# Nanobody design against a phage head closure protein

The target was a phage head closure protein from Epibacterium ulvae, possibly a single domain of it.

Target sequence: MHLIERVEFHSPLEERDRLGGRKPRWNSEFPTRAAFQYLRGGEKVLAGRIAGTQTLIATIRKSDLSDGVENSWMMLDRATGKEYAIRGIEPNRDKPRQYLDILCETVT

Starting nanobody, numbered sequentially along the chain: QVQLQESGGGLVQAGGSLRLSCAASGSISSFNYMGWYRQAPGKLRELVAAISKDGRTNYADSVKGRFTISRDNAKNTVYLQMNSLKAEDTAVYYCNAKDLTSTGLEYYWGQGTQVTVSS

Predicted complex (target, then binder):
Amino acid sequence: MHLIERVEFHSPLEERDRLGGRKPRWNSEFPTRAAFQYLRGGEKVLAGRIAGTQTLIATIRKSDLSDGVENSWMMLDRATGKEYAIRGIEPNRDKPRQYLDILCETVT
Amino acid sequence: QVQLQESGGGLVQAGGSLRLSCAASGSISSFNYMGWYRQAPGKLRELVAAISKDGRTNYADSVKGRFTISRDNAKNTVYLQMNSLKAEDTAVYYCNAKDLTSTGLEYYWGQGTQVTVSS
């Protein structure tokens, strides 16, 4: 498993600006390395394909920090600034004690 | 207060070119990421192109090879060169900047500029 992608996990935070408007923010929780598997023929995520989104599985190493990741969080690709919604979190099928598989979908 | 101002939109014939610019004011430092999103009527806003502070780029598949993003960090300005324009590129284009602070990720959006591609 080659964890070459640099990602950062963010938890949701809503904040108001000085004019009282809503200003969505993300709390930076932790950075980590990931392996991306792009789902080009994946039939389980049809809705994502229809919306013009990209879907991938991000595999990360299990840790005290990664055990806290929730579906409401966002994964940031630090190289490009791409943001991914988290659709599911499961133990890795091959090495469930060492890795998590995170189903991700691009957001706007 | 940070403000983003787009310019360069307009009406152009298919096959033509436009160059969008977006200047940020109210910030003394360069943003971690700048980019362009677009939204056509009845569609979700989608990423067109983004560029990091160190120059790494990302493009939507639909624009790759036709659009080029660049930035001038000293001017806090991002540019989008749009060539070989197609009718499906018609949308409101929004400038975006992202600032990764010690406490989180902050977003800034421009008001948008209309790009219309006629056949």

All structures and binding effects here were predicted rather than measured, and they may be mistaken.

## 1. L105Y

The substitution L105Y, in CDR3, was predicted to bind more weakly than the starting design. The leucine had rested against target W26, and their backbones shared a hydrogen bond. With tyrosine, the nanobody could not be placed reliably on the target. Its larger, more polar ring may have been hard to accommodate there.

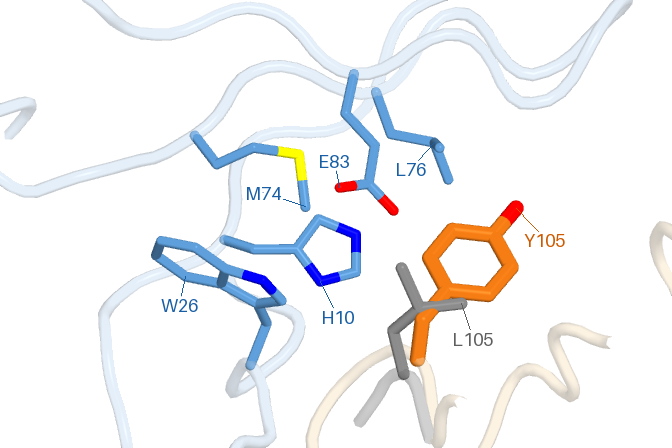
L105Y overlaid on the earlier design's pose near target H10, W26 and E83, with the old side chain gray, the new one orange and target residues blue. Each close-up shows one of several predicted models, with close polar atoms joined by dashes; some don't hold up in repeat predictions, and the text doesn't count them.

## 2. R56I

Predicted binding was stronger with R56I, in CDR2. Arginine had touched target A79, whereas isoleucine lay against both A79 and T80. These small, uncharged residues offer methyl groups, which plausibly suited a compact hydrophobic partner better than a long, charged one. This design became the running best.

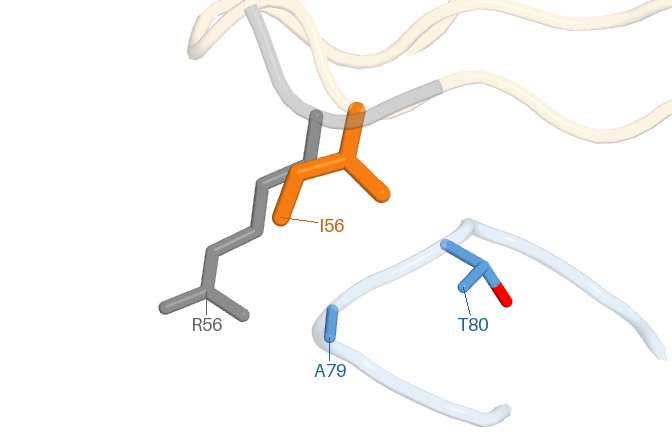
R56I beside target A79 and T80.

## 3. N58W

Predicted affinity decreased with N58W, also in CDR2. The asparagine had contacted target K82, and tryptophan reached T80 as well. However, binder I56 lost its own contact with T80, so the bulky ring may simply have displaced a useful neighbor.

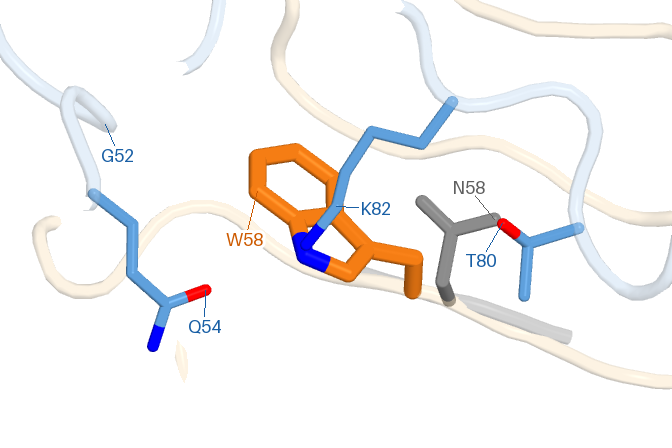
N58W near target T80 and K82.

## 4. Y33T

In CDR1, Y33T made predicted binding much weaker. Tyrosine had covered target R78, T80 and G81 and formed a hydrogen bond to the R78 backbone. The threonine variant gave no dependable model of the complex. Threonine also carries a hydroxyl, but probably lacked the reach and flat surface needed to engage this loop.

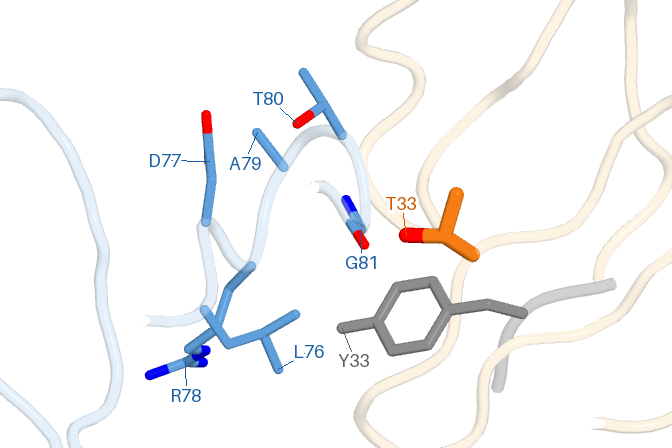
Y33T beside the target stretch from L76 to G81.

## 5. L105F

The L105F variant was predicted to bind far more weakly. Leucine's packing and backbone bond with target W26 gave way to an uncertain binding arrangement. Since phenylalanine lacks tyrosine's hydroxyl, polarity alone was unlikely to explain round 1. An aromatic ring itself seemed a poor fit.

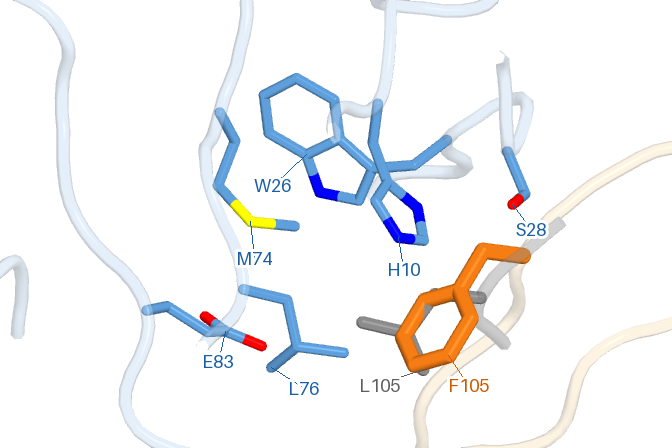
L105F among target H10, W26, M74 and L76.

## 6. G104L

With G104L, in CDR3, predicted affinity increased greatly. Glycine had only grazed target W26, N27 and S28, while leucine made a backbone hydrogen bond to S28. Binder T101 also gained a backbone bond to S28, binder L105 met target H10, and binder K98 bonded to the target G81 backbone, as it had in the starting design.

The new bond at position 104 came from the main chain, which suggests that replacing flexible glycine helped the loop settle along the target strand. The running best now carried R56I and G104L.

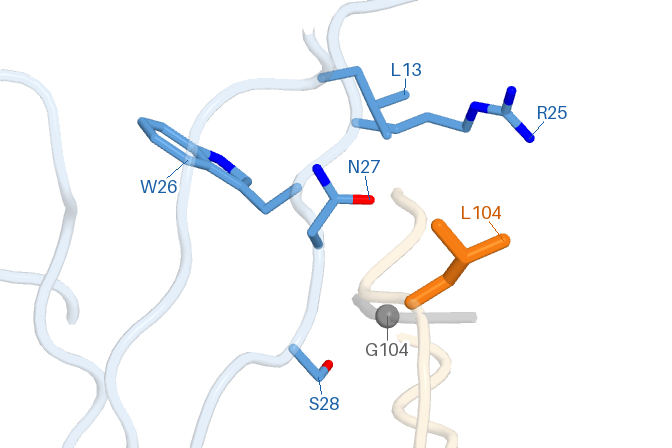
G104L alongside target W26, N27 and S28.

## 7. E106Q

Predicted binding became much weaker with E106Q, in CDR3. Glutamate had lain against target R25 and formed a salt bridge with it. Glutamine, similar in size but neutral, kept only the packing. Binder T101 and L104 also lost their backbone bonds to target S28, and binder N58 lost a bond to the target T80 backbone. The negative charge may have helped position the whole loop.

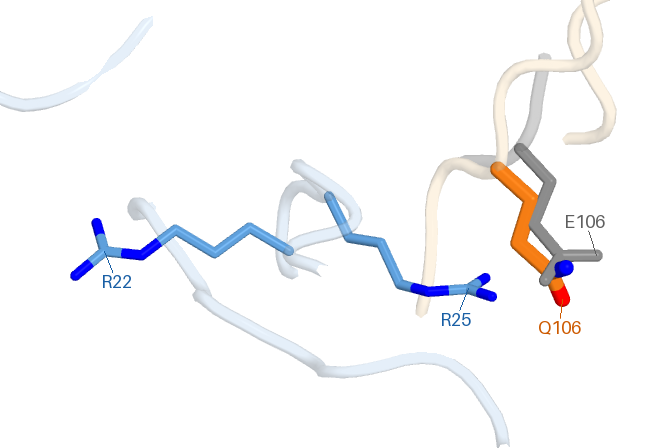
E106Q near target R22 and R25.

## 8. L105I

A large decrease in predicted affinity followed L105I. Isoleucine still touched target H10 and W26, but leucine's backbone bond with W26 disappeared, as did the bonds from binder T101 and L104 to target S28. Binder K98 gained packing against target E83. Isoleucine branches closer to the main chain than leucine does, and this may have disturbed the loop's alignment with the strand.

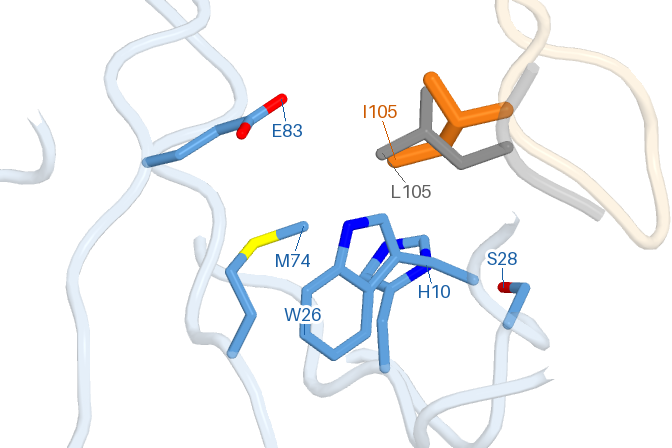
L105I near target H10, W26 and S28.

## 9. I56S

Back in CDR2, the I56S variant was predicted to bind much more weakly. Isoleucine had covered target A79 and T80, but with serine the nanobody's position could not be established. Together with round 2, this suggested that the site favored nonpolar bulk, which a small polar side chain could not supply.

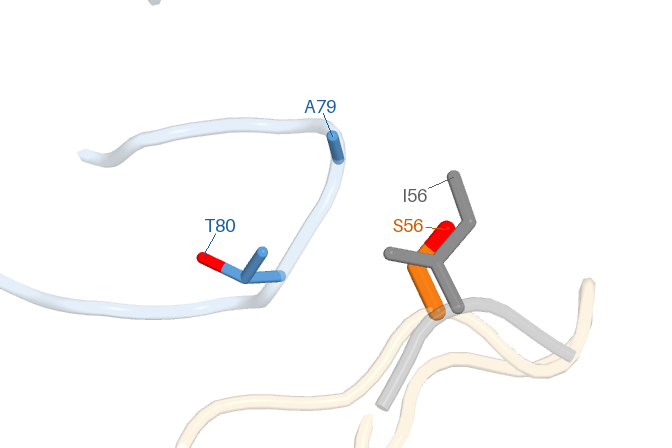
I56S beside target A79 and T80.

## 10. Y107F

Y107F, in CDR3, sharply decreased predicted affinity. Tyrosine had both leaned against and hydrogen bonded to target W26 and E83. Phenylalanine lacks its hydroxyl, and the variant had no trustworthy bound model. An aromatic ring in this spot may have needed those hydrogen bonds to sit favorably beside the charged E83.

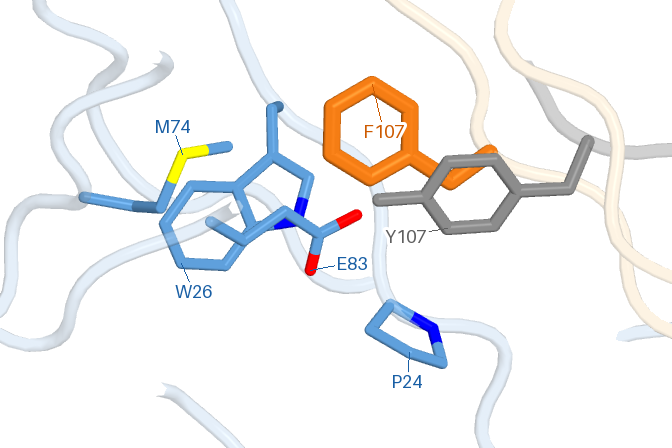
Y107F near target W26 and E83.

## 11. L100R

Predicted binding was weaker for L100R, in CDR3. Leucine had made only glancing contact with target E8, H10, S28, L76 and R78. Arginine pressed against E8 but also brought its positive charge close to R78, and binder N58 lost its bond to the target T80 backbone. Repulsion from R78 may have outweighed the added contact.

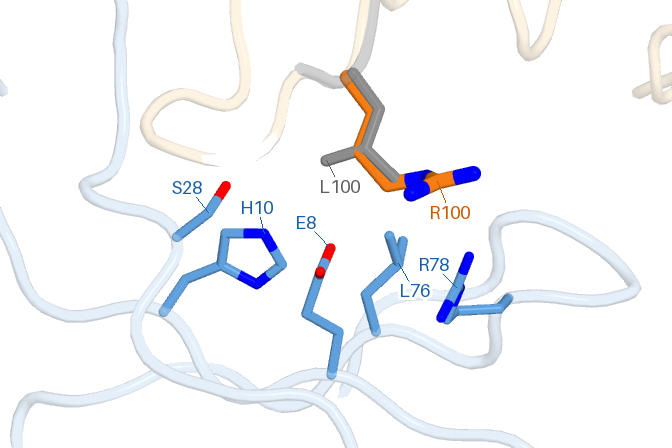
L100R near target E8, H10 and R78.

## 12. L105A

With L105A, the nanobody was predicted to bind far more weakly. Leucine had engaged target H10 and W26, while the alanine variant settled into no convincing position. A methyl group was probably too small to fill the space. Larger, smaller and differently branched replacements had all fared poorly, pointing to a need for leucine's particular shape.

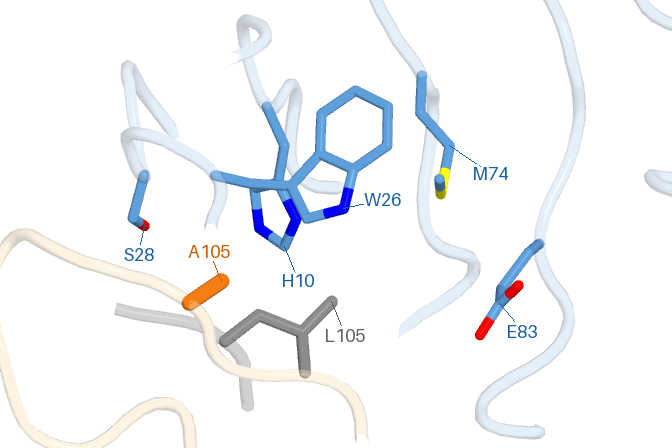
L105A near target H10 and W26.

## 13. L100N

The substitution L100N decreased predicted affinity. In place of leucine's light contacts, asparagine formed hydrogen bonds to target E8 and S28, though binder Y33 lost its packing against target R78. Both polar replacements at position 100 had thus added local contacts while costing one elsewhere. Polar groups must also shed water to bind, so new hydrogen bonds need not bring a net gain.

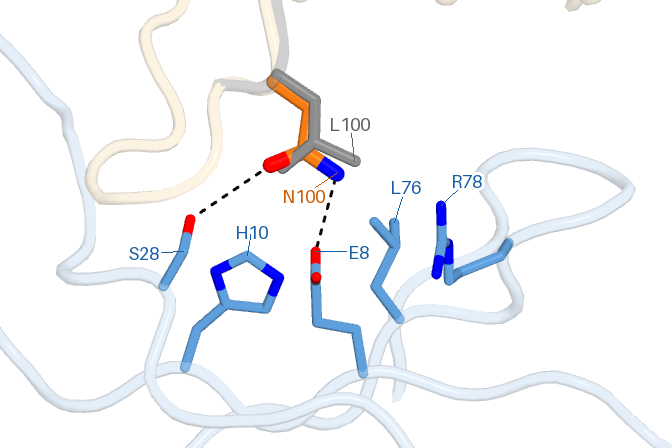
L100N near target E8, S28 and R78.

## 14. Y108P

Predicted binding was far weaker with Y108P, at the end of CDR3. Tyrosine had merely brushed target R22, yet the proline variant could not be positioned with any certainty. So small a contact does not explain the result. Proline restricts the backbone and lacks an amide hydrogen, so it may have distorted the loop.

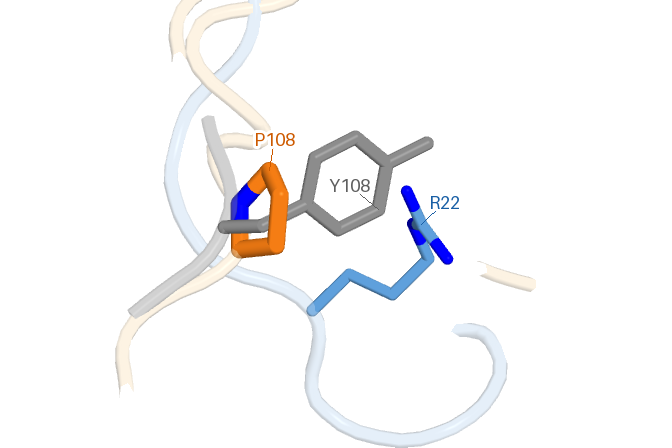
Y108P overlaid on the earlier design's pose near target R22.

## 15. K98R

At the start of CDR3, K98R caused a steep decrease in predicted affinity. Lysine had formed a hydrogen bond to the target G81 backbone and a salt bridge with target E83. Arginine preserved the charge, but the modelled complex was unreliable. Its broad, flat guanidinium group may not have fitted where lysine's compact amine served both partners.

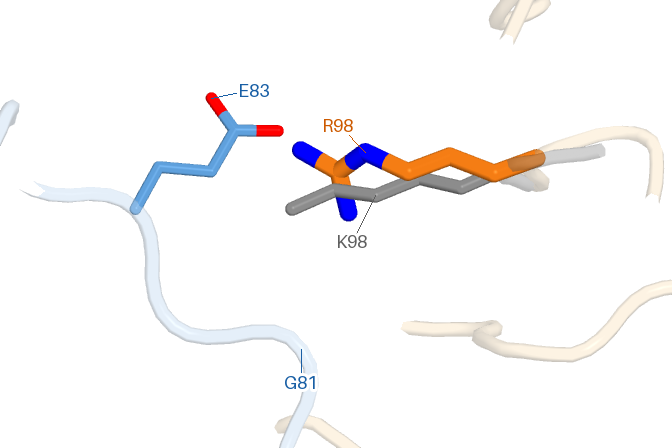
K98R overlaid on the earlier design's pose near target G81 and E83.

## 16. Y33W

The CDR1 variant Y33W was predicted to bind much more weakly. Tyrosine's backbone partner, target R78, and its packing partners, R78, T80 and G81, could not be confirmed for tryptophan because no clear binding mode emerged. Taken with round 4, this suggested that the target loop needed both a ring of tyrosine's size and a hydroxyl at its tip.

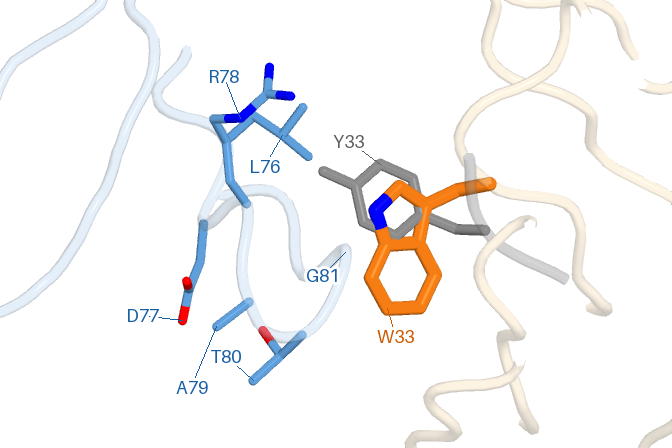
Y33W beside target R78, T80 and G81.

## 17. E106W

Predicted affinity decreased greatly with E106W. Glutamate's packing and salt bridge with target R25 were replaced by tryptophan's contact with target R22. Binder L100 gained contact with target R78, and binder L104 with target N27, but the hydrogen bonds from binder K98 to target G81 and from binder T101 to target S28 were lost. As in round 7, removing the charge appeared to unsettle CDR3.

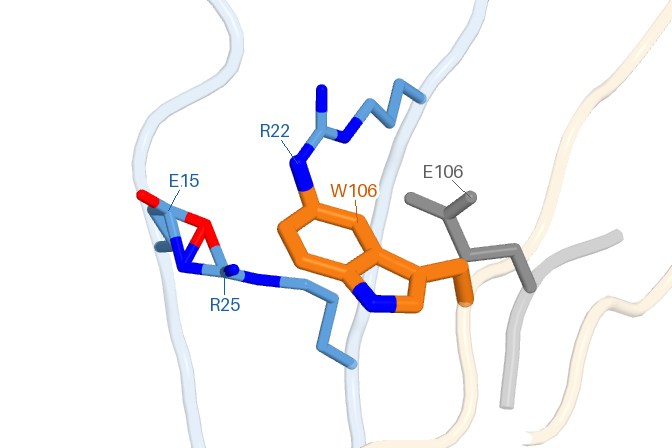
E106W near target E15, R22 and R25.

## 18. Y107I

The Y107I variant was predicted to bind more tightly. Tyrosine's interactions with target W26 and E83 disappeared, and isoleucine instead rested against target P24 and formed a hydrogen bond with it, backbone to backbone. Binder L44 and L47, in the framework, gained contacts with target T108 and K82, respectively. Binder N58 traded its hydrogen bond to target T80 for packing, and binder I56 lost contact with target A79.

Phenylalanine had kept the ring without its hydrogen bonds, whereas isoleucine offered a different arrangement. Its strand-favoring shape may have extended the pairing between CDR3 and the target. Y107I joined R56I and G104L in the running best.

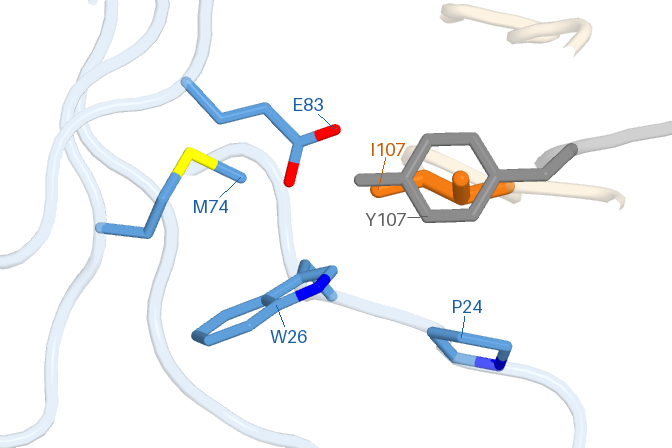
Y107I near target P24, W26 and E83.

## 19. I107V

Predicted binding was weaker with I107V. Valine retained the backbone bond with target P24 but lost isoleucine's packing against it. Being one carbon shorter, it probably could not reach the proline ring as well.

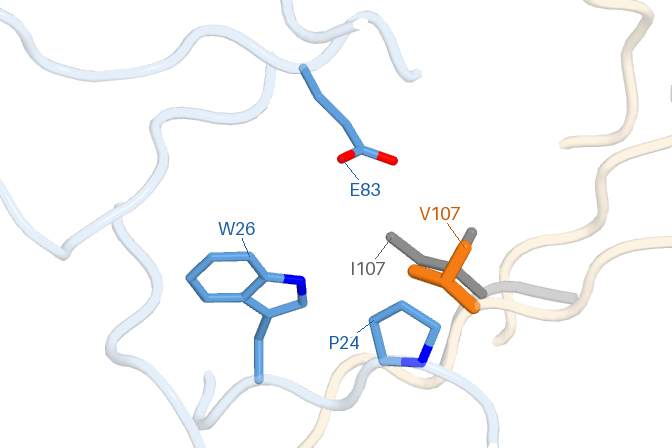
I107V near target P24 and W26.

## What the target wants from a binder

The best design overall came from round 18 and carried R56I, G104L and Y107I. It was predicted to bind far more tightly than the starting nanobody, and its interface was modelled with confidence.

Final sequence: QVQLQESGGGLVQAGGSLRLSCAASGSISSFNYMGWYRQAPGKLRELVAAISKDGITNYADSVKGRFTISRDNAKNTVYLQMNSLKAEDTAVYYCNAKDLTSTLLEIYWGQGTQVTVSS

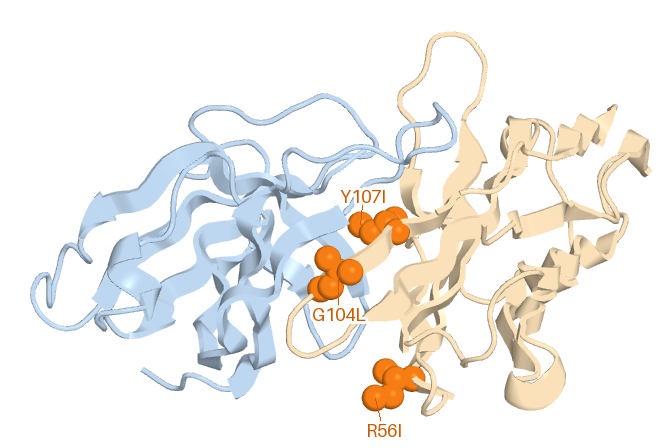
The final complex, with the target pale blue, the binder pale orange and side chains that differ from the start shown as orange spheres.

The predictions favor a CDR3 that runs along target P24 to S28, held by backbone hydrogen bonds from binder T101, T103, L104, L105 and I107. They favor leucine over glycine at binder position 104, leucine at 105 against target H10 and W26, and isoleucine at 107 against target P24. Glutamate is preferred at 106 beside target R25, although the final model showed packing there without the earlier salt bridge.

Around target R78 to E83, the predictions favor binder Y33 for the R78 to G81 loop and binder K98 for G81 and E83. Asparagine is preferred to tryptophan at binder position 58, and isoleucine to arginine or serine at 56, though I56 was not among the final model's main contacts. Binder framework residues L44 and R45 meet target T108, and L47 meets target K82, but none was varied.

The predictions argue against changing the size or branching of binder L105, removing the charge at 106, or placing arginine or asparagine at 100 or proline at 108. Even the conservative substitutions K98R, L105I, E106Q and Y107F carried large predicted losses, so this target appears to reward exact shape and charge more than additional contacts.